Q: What are the starting sequences, and how does the binder sit?

A: The target is a DUF4847 domain-containing protein from Bacteroidaceae: MKTIYKYLLIILLFPLIGGCNNEDDIIQILVGKTWKLSYIADESSPTKMYDFWGGNDTARKKSMDALGNTSTYTLVFEGTDLNGVVGGSISGYVTTTNISGKWNANKENSQLTTSDIKANSDGDKYIGTAFITGITNAESYKGSDENNLYIHYKVGQRSYFLAFTPQKSTK

The starting design is an 82-residue minibinder: DEEDESPFEIWDRFFDIARAFEKILERSGVKDPEVLLLLQQIINEFASAYYRSNGNPEELRKAFDKFQKKLEKLVEKVLRER

Co-folded model of the target and the binder:
């Protein structure tokens, strides 16, 4: 195990050979899909749904019912990689409001930022508020792939992520 | 009659199981961030299946069974590599 771990660490460093690395294609990851929110976590506890409700079981049940609707908490990315400038438009649906804005990415450090994020309301008090905040404060897509989108964000000194899965497209 | 366990109690149990597996892997000396990411992906897949179930007890059971099998395979793979 220790020997294999050492070789795995070395292998992980090989993709850093600059210039010729095309492995992190954020356009292929993000574009052409509708992303559905799966859960939200504190980065220090990534295997636990974050507790927004503080023991208020009625509010929690209402939030989880809304999260269970496959049409809510969705994102769609549109954009291009134009001479290394990666970005475009982002749109989404919360529960009773849409969000819209712009996104930009830098694959060197898995940076994902947003700007001009607009929503008419928070959609709902707990998950909806966190969803809009997470998109507005987005910093990174680290750990994401074609089937798993993680949008990392901060609120004060705490780091969180929104976790999404793609909905199937009928083409 | 209502089932004894609500859909969101099943959700909490699912996360408790995932956290328990994470601790088992840590105690076995597995500290690889890649393994933790794979666990996150299994969690993400279950969450997706949970929503698609829309509260249907049979679909929730299927999602939970699939989650359990994927966790077992992850643990087997990790322990096999020693």
């Amino acid at each position: 195990m220790k020997t294999i771990y050492k070789y795995l660490l070395i292998i992980l460093l090989f993709p850093l050979i600059g210039g010729c690395n095309n492995e992190d294609d954020i356009i292929q990851i993000l574009v052409g899909k509708t992303w559905k929110l799966s859960y939200i976590a504190d980065e220090s506890s990534p295997t636990k749904m974050y507790d927004f409700w503080g023991g208020n079981d009625t509010a929690r049940k209402k939030s989880m019912d809304a999260l269970g609707n496959t049409s809510t908490y969705t994102l769609v990315f549109e954009g291009t990689d134009l001479n290394g400038v990666v970005g475009g438009s982002i749109s989404g649906y919360v529960t009773t409001t849409n969000i819209s804005g712009k996104w930009n990415a830098n694959k060197e450090n898995s940076q994902l930022t947003t700007s001009d994020i607009k929503a008419n309301s928070d959609g709902d008090k707990y998950i909806g508020t966190a969803f809009i905040t997470g998109i507005t404060n987005a910093e990174s897509y680290k750990g994401s792939d074609e089937n798993n989108l993680y949008i990392h964000y901060k609120v004060g000194q705490r780091s969180y992520f929104l976790a999404f899965t793609p909905q199937k497209s009928t083409k | 009659d209502e089932e004894d366990e609500s859909p969101f109690e099943i959700w909490d149990r699912f996360f408790d199981i995932a956290r328990a597996f994470e601790k088992i892997l840590e105690r076995s000396g597995v500290k690889d961030p890649e393994v933790l990411l794979l666990l996150q992906q299994i969690i993400n897949e279950f969450a997706s299946a949970y929503y698609r179930s829309n509260g249907n007890p049979e679909e929730l059971r299927k999602a939970f069974d699939k989650f359990q099998k994927k966790l077992e395979k992850l643990v087997e793979k990790v322990l096999r590599e020693r």

All structures and binding outcomes here are computed predictions, not measurements. The binder has three helices. The first lies against target Thr47 to Met49 and the target helix bearing Arg60, Lys61 and Met64. The second crosses the target strands carrying Ser38, Tyr150 and Thr165.

Q: The first mutant combines p.Asn44Leu and p.Asn54Ser. Binder Asn44 hydrogen-bonds to target Ser38, Asn148 and the Phe164 backbone; loop residue Asn54 has no steady contact. Should these mutations go into affinity maturation?

A: No, they are predicted to undermine binding severely, and no reliable pose emerges. Leucine's side chain cannot hydrogen-bond, a likely cause, although the two mutations are not separated.

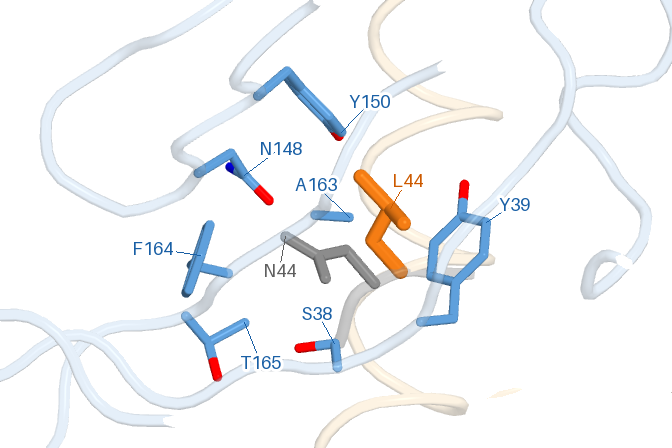
Binder p.Asn44Leu overlaid on the earlier pose, with the old side chain gray, the new one orange, and target residues including Ser38, Asn148 and Phe164 blue. These views use one predicted model apiece and draw its polar contacts as dashes; the text counts only contacts that most of the models share.

Q: Next are p.Trp11Met and p.Gln40Phe. Binder Trp11 touches target Met64, while Gln40 rests against target Pro46, Tyr150 and Phe161, with a backbone hydrogen bond to Tyr150. True or false: this mutant would outperform the starting design.

A: False, it is predicted to fall far behind, with no dependable pose. A rigid ring may not fit where the flexible glutamine lies, but either mutation could be responsible.

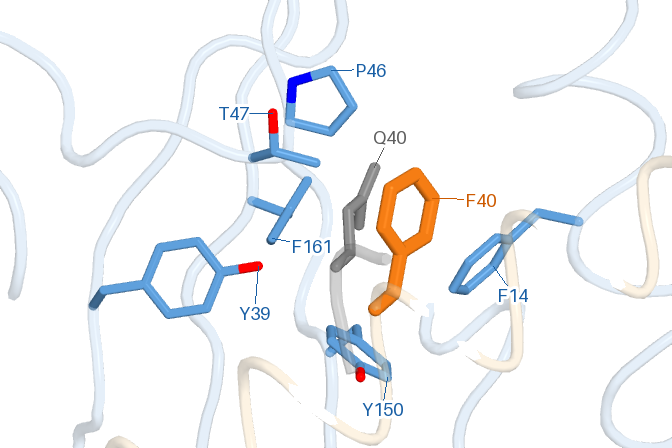
Binder p.Gln40Phe near target Pro46, Tyr150 and Phe161.

Q: Binder Leu37 touches target Gly143, and Val78, in the third helix, has no steady contact. Would p.Leu37Met with p.Val78Ser leave binding unaffected?

A: No, predicted binding drops. The pose shifts, but Met37 still touches target Gly143, so the contacts don't explain the loss. Serine might weaken the binder's own helix.

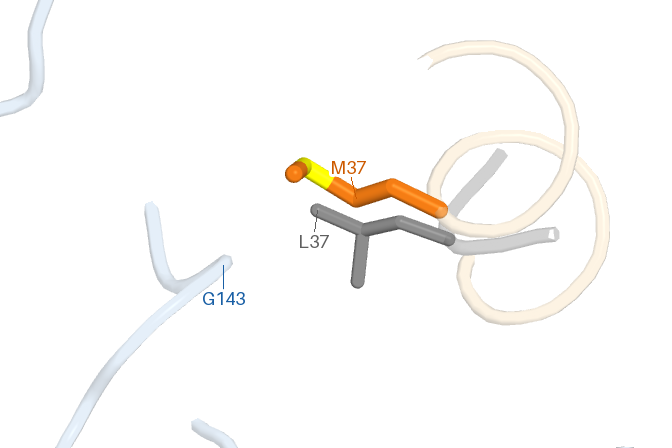
Binder p.Leu37Met beside target Gly143, with the old binder overlaid on the new pose.

Q: Binder Phe15 nestles against target Tyr39, Thr47, Lys48 and Met49, and Glu22 hydrogen-bonds to target Thr47. Any penalty from p.Phe15Val with p.Glu22Met?

A: Yes, a large predicted penalty, and the pose becomes uncertain. Valine probably cannot fill the ring's space, and methionine is a poor substitute for a hydrogen-bonding carboxylate.

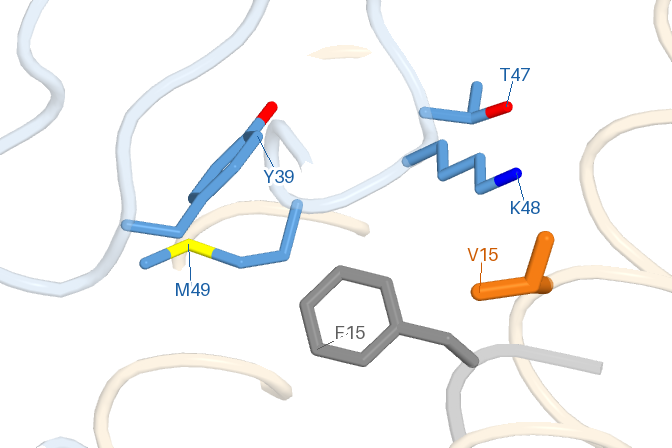
Binder p.Phe15Val near target Tyr39, Thr47, Lys48 and Met49.

Q: In the second helix, binder Leu39 touches target Thr47, and Ala47 touches target Ser38. True or false: p.Leu39Val with p.Ala47Phe would boost affinity.

A: True, predicted affinity rises, making this the best design so far. Both positions keep their partners. As the pose shifts, binder Tyr51 gains contact with target Thr70 and Thr165, though Tyr51 and Arg52 each lose a hydrogen bond to the target backbone. Phenylalanine may fill space that alanine leaves empty, but the credit belongs to the pair.

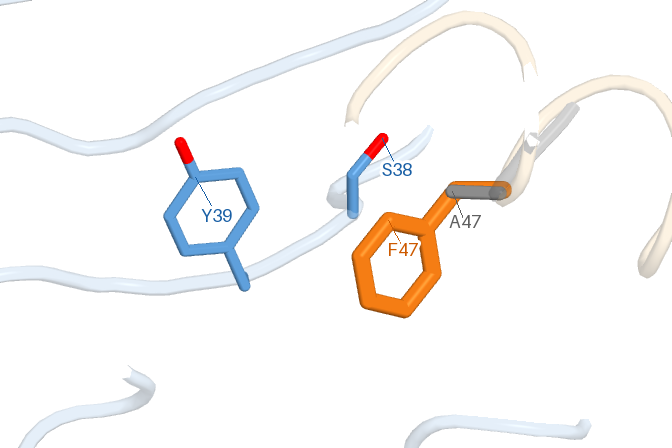
Binder p.Ala47Phe beside target Ser38 and Tyr39, with the old binder overlaid on the new pose.

Q: Binder Tyr51 now lies against target Lys36, Thr70 and Thr165 and hydrogen-bonds to the target's Leu37 backbone. Binder Lys70 has no steady contact. Does p.Tyr51Arg with p.Lys70Leu improve binding?

A: No, modelled binding worsens. Arg51 still reaches target Lys36 and Thr70 and hydrogen-bonds to Thr165, but the backbone bond is gone. A positive charge beside the lysine may suit this spot less well than a ring.

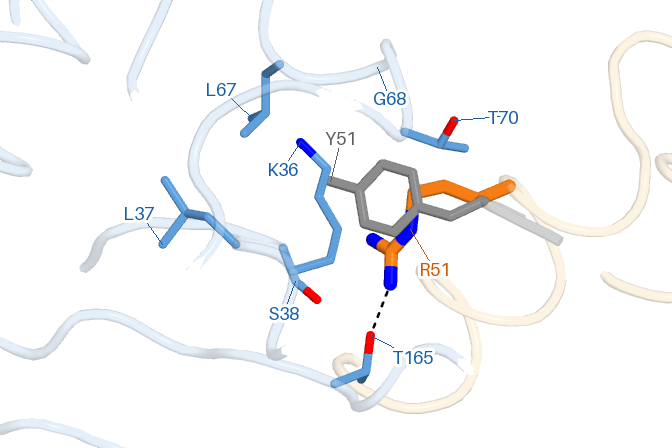
Binder p.Tyr51Arg near target Lys36, Leu37, Thr70 and Thr165.

Q: Neither binder Phe21, in the first helix, nor Leu74, in the third, steadily touches the target. Should p.Phe21Leu with p.Leu74Ile be carried forward?

A: No, predicted binding falls sharply. Neither replacement engages the target, but the pose shifts and binder Tyr51 leaves target Thr165. The original residues may brace the helices that present the interface.

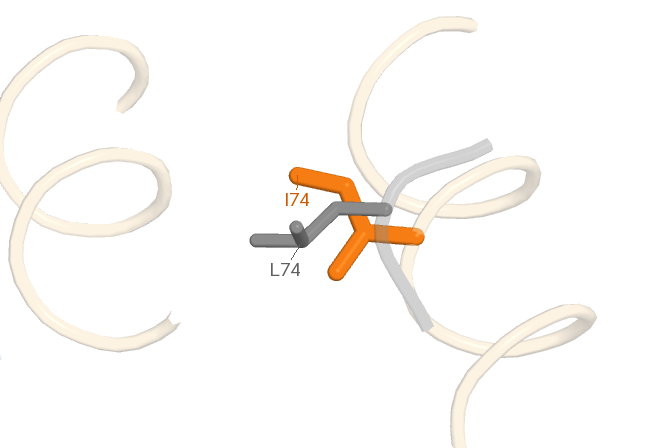
Binder p.Leu74Ile, with the old binder overlaid on the new pose and no target residue close enough to draw.

Q: Another mutant pairs p.Asn44Leu with p.Lys73Ile. Binder Asn44 still bonds to target Ser38, Asn148 and the Phe164 backbone; Lys73 has no steady contact. True or false: this would beat the best design so far.

A: False, it is predicted to do far worse, without a trustworthy pose. Leu44 has now fared this way alongside two different mutations, suggesting that the asparagine's hydrogen bonds anchor the binder.

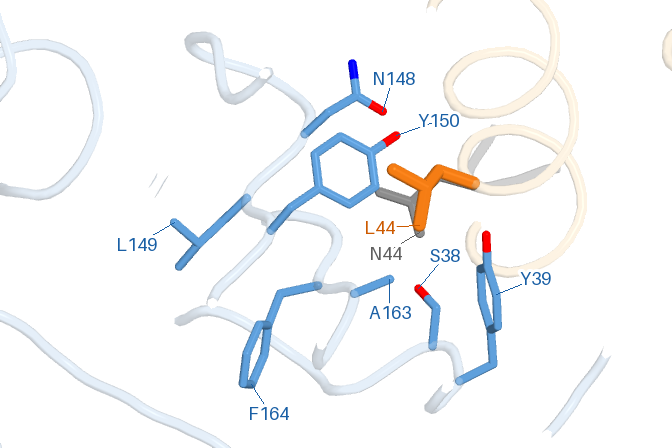
Binder p.Asn44Leu overlaid on the earlier pose, near target Ser38, Asn148 and Phe164.

Q: Binder Glu72 and Leu79, both in the third helix, lack steady target contacts. Is it true that p.Glu72Leu with p.Leu79Phe would leave binding unaffected?

A: Yes, predicted binding is essentially unchanged, and the mutations are not kept. The pose shifts, but neither new side chain finds a lasting partner on the target.

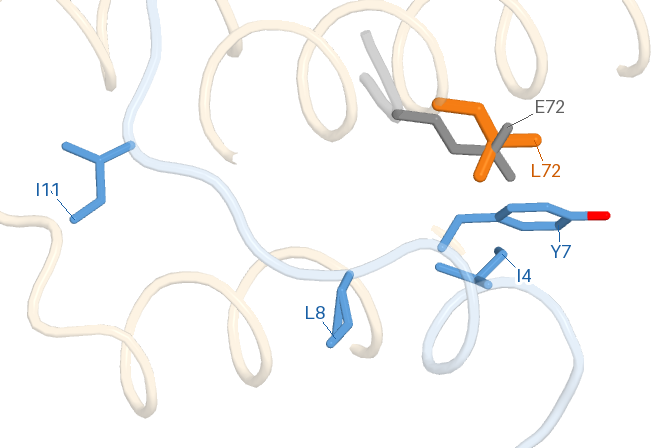
Binder p.Glu72Leu with target Ile4, Tyr7, Leu8 and Ile11.

Q: Binder Phe8 leans on target Arg60 and Lys61, while Phe21 has no steady contact. Any penalty from p.Phe8Gly with p.Phe21Leu?

A: Yes, the model predicts one. Gly8 only grazes target Met64 and Asp65, though binder Pro7 picks up Asp65 in the shifted pose. Glycine removes packing surface and may loosen the helix, but Leu21, present in an earlier weakened mutant, could also be responsible.

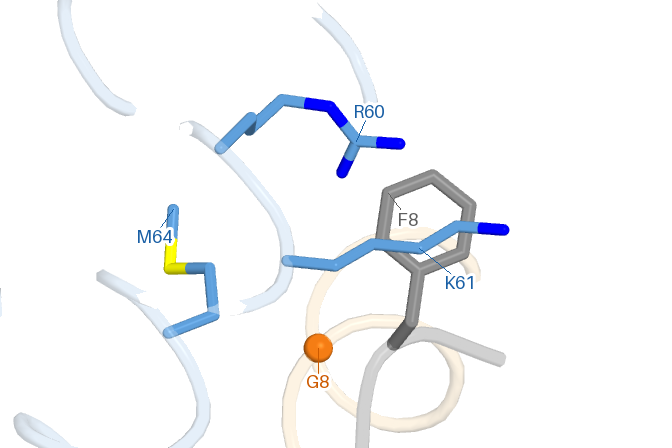
Binder p.Phe8Gly near target Arg60, Lys61 and Met64.

Q: Binder Ile42, in the second helix, and Lys77, in the third, have no steady target contacts. True or false: p.Ile42Glu with p.Lys77Phe would raise affinity.

A: False, computed affinity stays level, so neither is kept. Phe77 meets target Lys6, Leu9, Ile10 and Leu13, and binder Ser48 gains a hydrogen bond to target Thr165. These contacts may be worth little, or Glu42 may offset them.

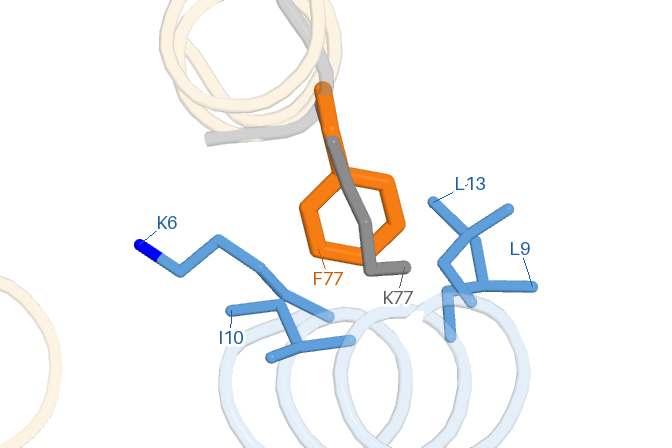
Binder p.Lys77Phe near target Lys6, Leu9, Ile10 and Leu13, with the old binder overlaid on the new pose.

Q: Binder Ala18 brushes target Thr47, to which Glu22 hydrogen-bonds. Does p.Ala18Pro with p.Glu22Arg improve binding?

A: No, predicted binding is much worse. The binder adopts a different pose, with neither position holding the target. Proline probably distorts the first helix, and arginine reverses the charge near target Lys48.

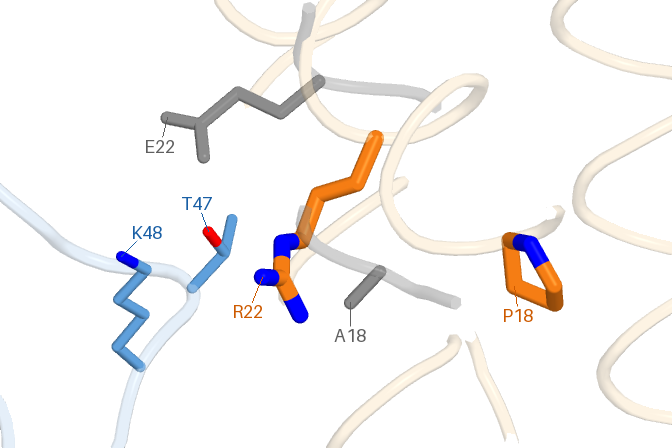
Binder p.Ala18Pro and p.Glu22Arg near target Thr47 and Lys48, with the old binder overlaid on the new pose.

Q: Binder Phe8 contacts target Arg60 and Lys61, and Trp11 contacts target Met64 and Gly68. Should p.Phe8Leu with p.Trp11Gln go into affinity maturation?

A: Yes, the pair is predicted to boost binding and joins Val39 and Phe47 in the best design so far. Leu8 covers target Arg60, Lys61 and Met64, while Gln11 only skims Met64. Binder Phe15 and Arg19 gain contact with target Thr47 as Val39 loosens from it. Less bulk may let the first helix settle more comfortably, though neither mutation is tested alone.

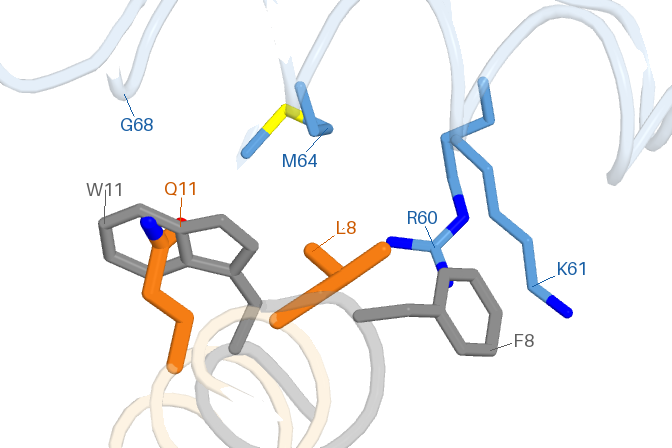
Binder p.Phe8Leu and p.Trp11Gln near target Arg60, Lys61, Met64 and Gly68.

Q: Binder Leu38 rests on target Ile17, and Val39 lightly touches target Thr47. True or false: p.Leu38Arg with p.Val39Phe would outperform the best design so far.

A: False, it is predicted to underperform by a wide margin. Arg38 loses target Ile17, and Phe39 gains nothing. Binder Leu8 slips off target Lys61 and Met64, and binder Asp12 loses its salt bridge to target Arg60. The added charge and bulk may unseat the first helix.

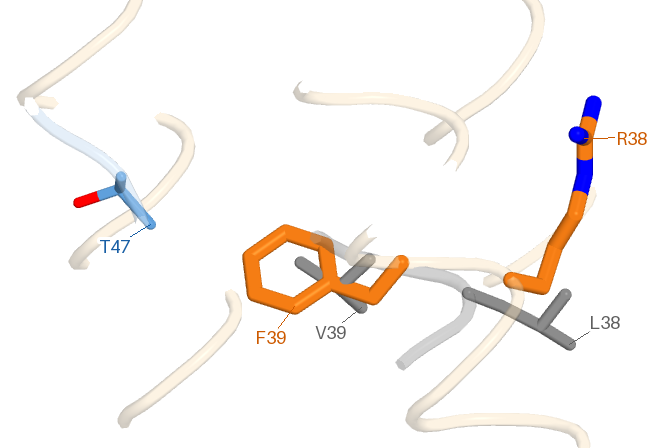
Binder p.Leu38Arg and p.Val39Phe near target Thr47, with the old binder overlaid on the new pose.

Q: Binder Phe15 contacts target Tyr39 and Thr47 to Met49, while Gln40 contacts target Pro46, Tyr150 and Phe161. Would p.Phe15Met with p.Gln40Met leave binding unaffected?

A: No, predicted binding drops steeply. Met15 keeps only target Tyr39 and Lys48. Met40 retains its neighbors but loses the backbone hydrogen bond to target Tyr150. The ring's breadth and the glutamine's fit may both matter.

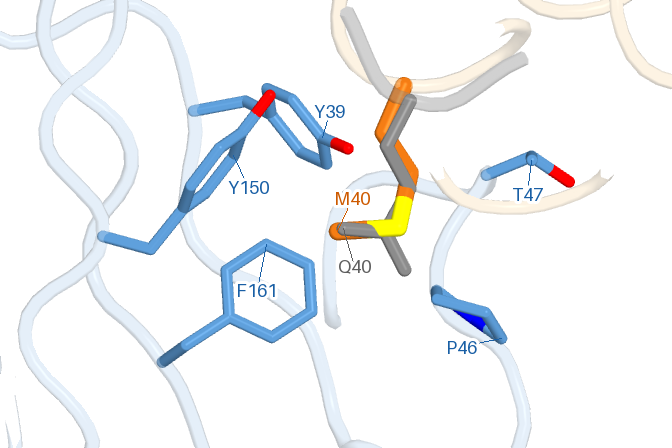
Binder p.Gln40Met near target Pro46, Tyr150 and Phe161.

Q: Which design is best overall?

A: The one carrying p.Phe8Leu, p.Trp11Gln, p.Leu39Val and p.Ala47Phe, which has a confidently modelled interface and is predicted to bind far better than the start: DEEDESPLEIQDRFFDIARAFEKILERSGVKDPEVLLLVQQIINEFFSAYYRSNGNPEELRKAFDKFQKKLEKLVEKVLRER

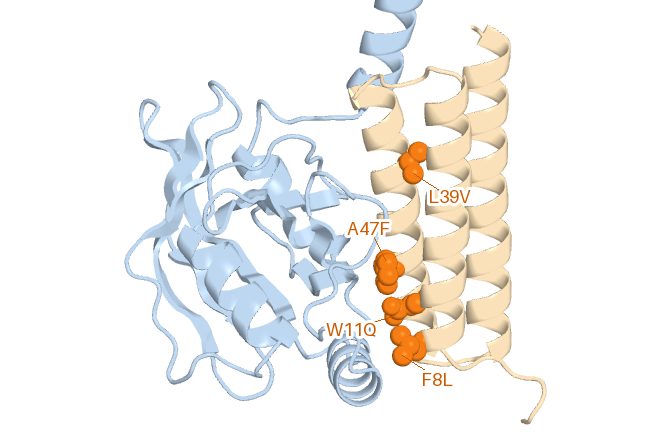
The final complex, with the target pale blue, the binder pale orange and the changed side chains as orange spheres.

Q: What does this target want from a binder?

A: On the binder's second helix, the predictions favor Asn44 hydrogen-bonding to target Ser38, Asn148 and the Phe164 backbone, and Gln40 against target Pro46, Tyr150 and Phe161. They also favor aromatic binder residues, Phe47 and Tyr51, around target Ser38, with hydrophobic Leu38 on target Ile17 and a compact Val39 beside it.

On the first helix, they favor a broad Phe15 ring against target Tyr39 and Thr47 to Met49, Glu22 bonding to target Thr47, and Asp12 pairing with target Arg60. Near target Met64, the smaller Leu8 and Gln11 are preferred together over the original aromatics.

They argue against hydrophobic replacements at binder positions 40 and 44, a smaller residue at 15, glycine or proline in the first helix, and arginine at 22, 38 or 51. Changing binder Phe21 and Leu74 looks risky too, and extra hydrophobic surface on the third helix brings no predicted gain. Because the mutations come in pairs, each single-position preference remains an inference.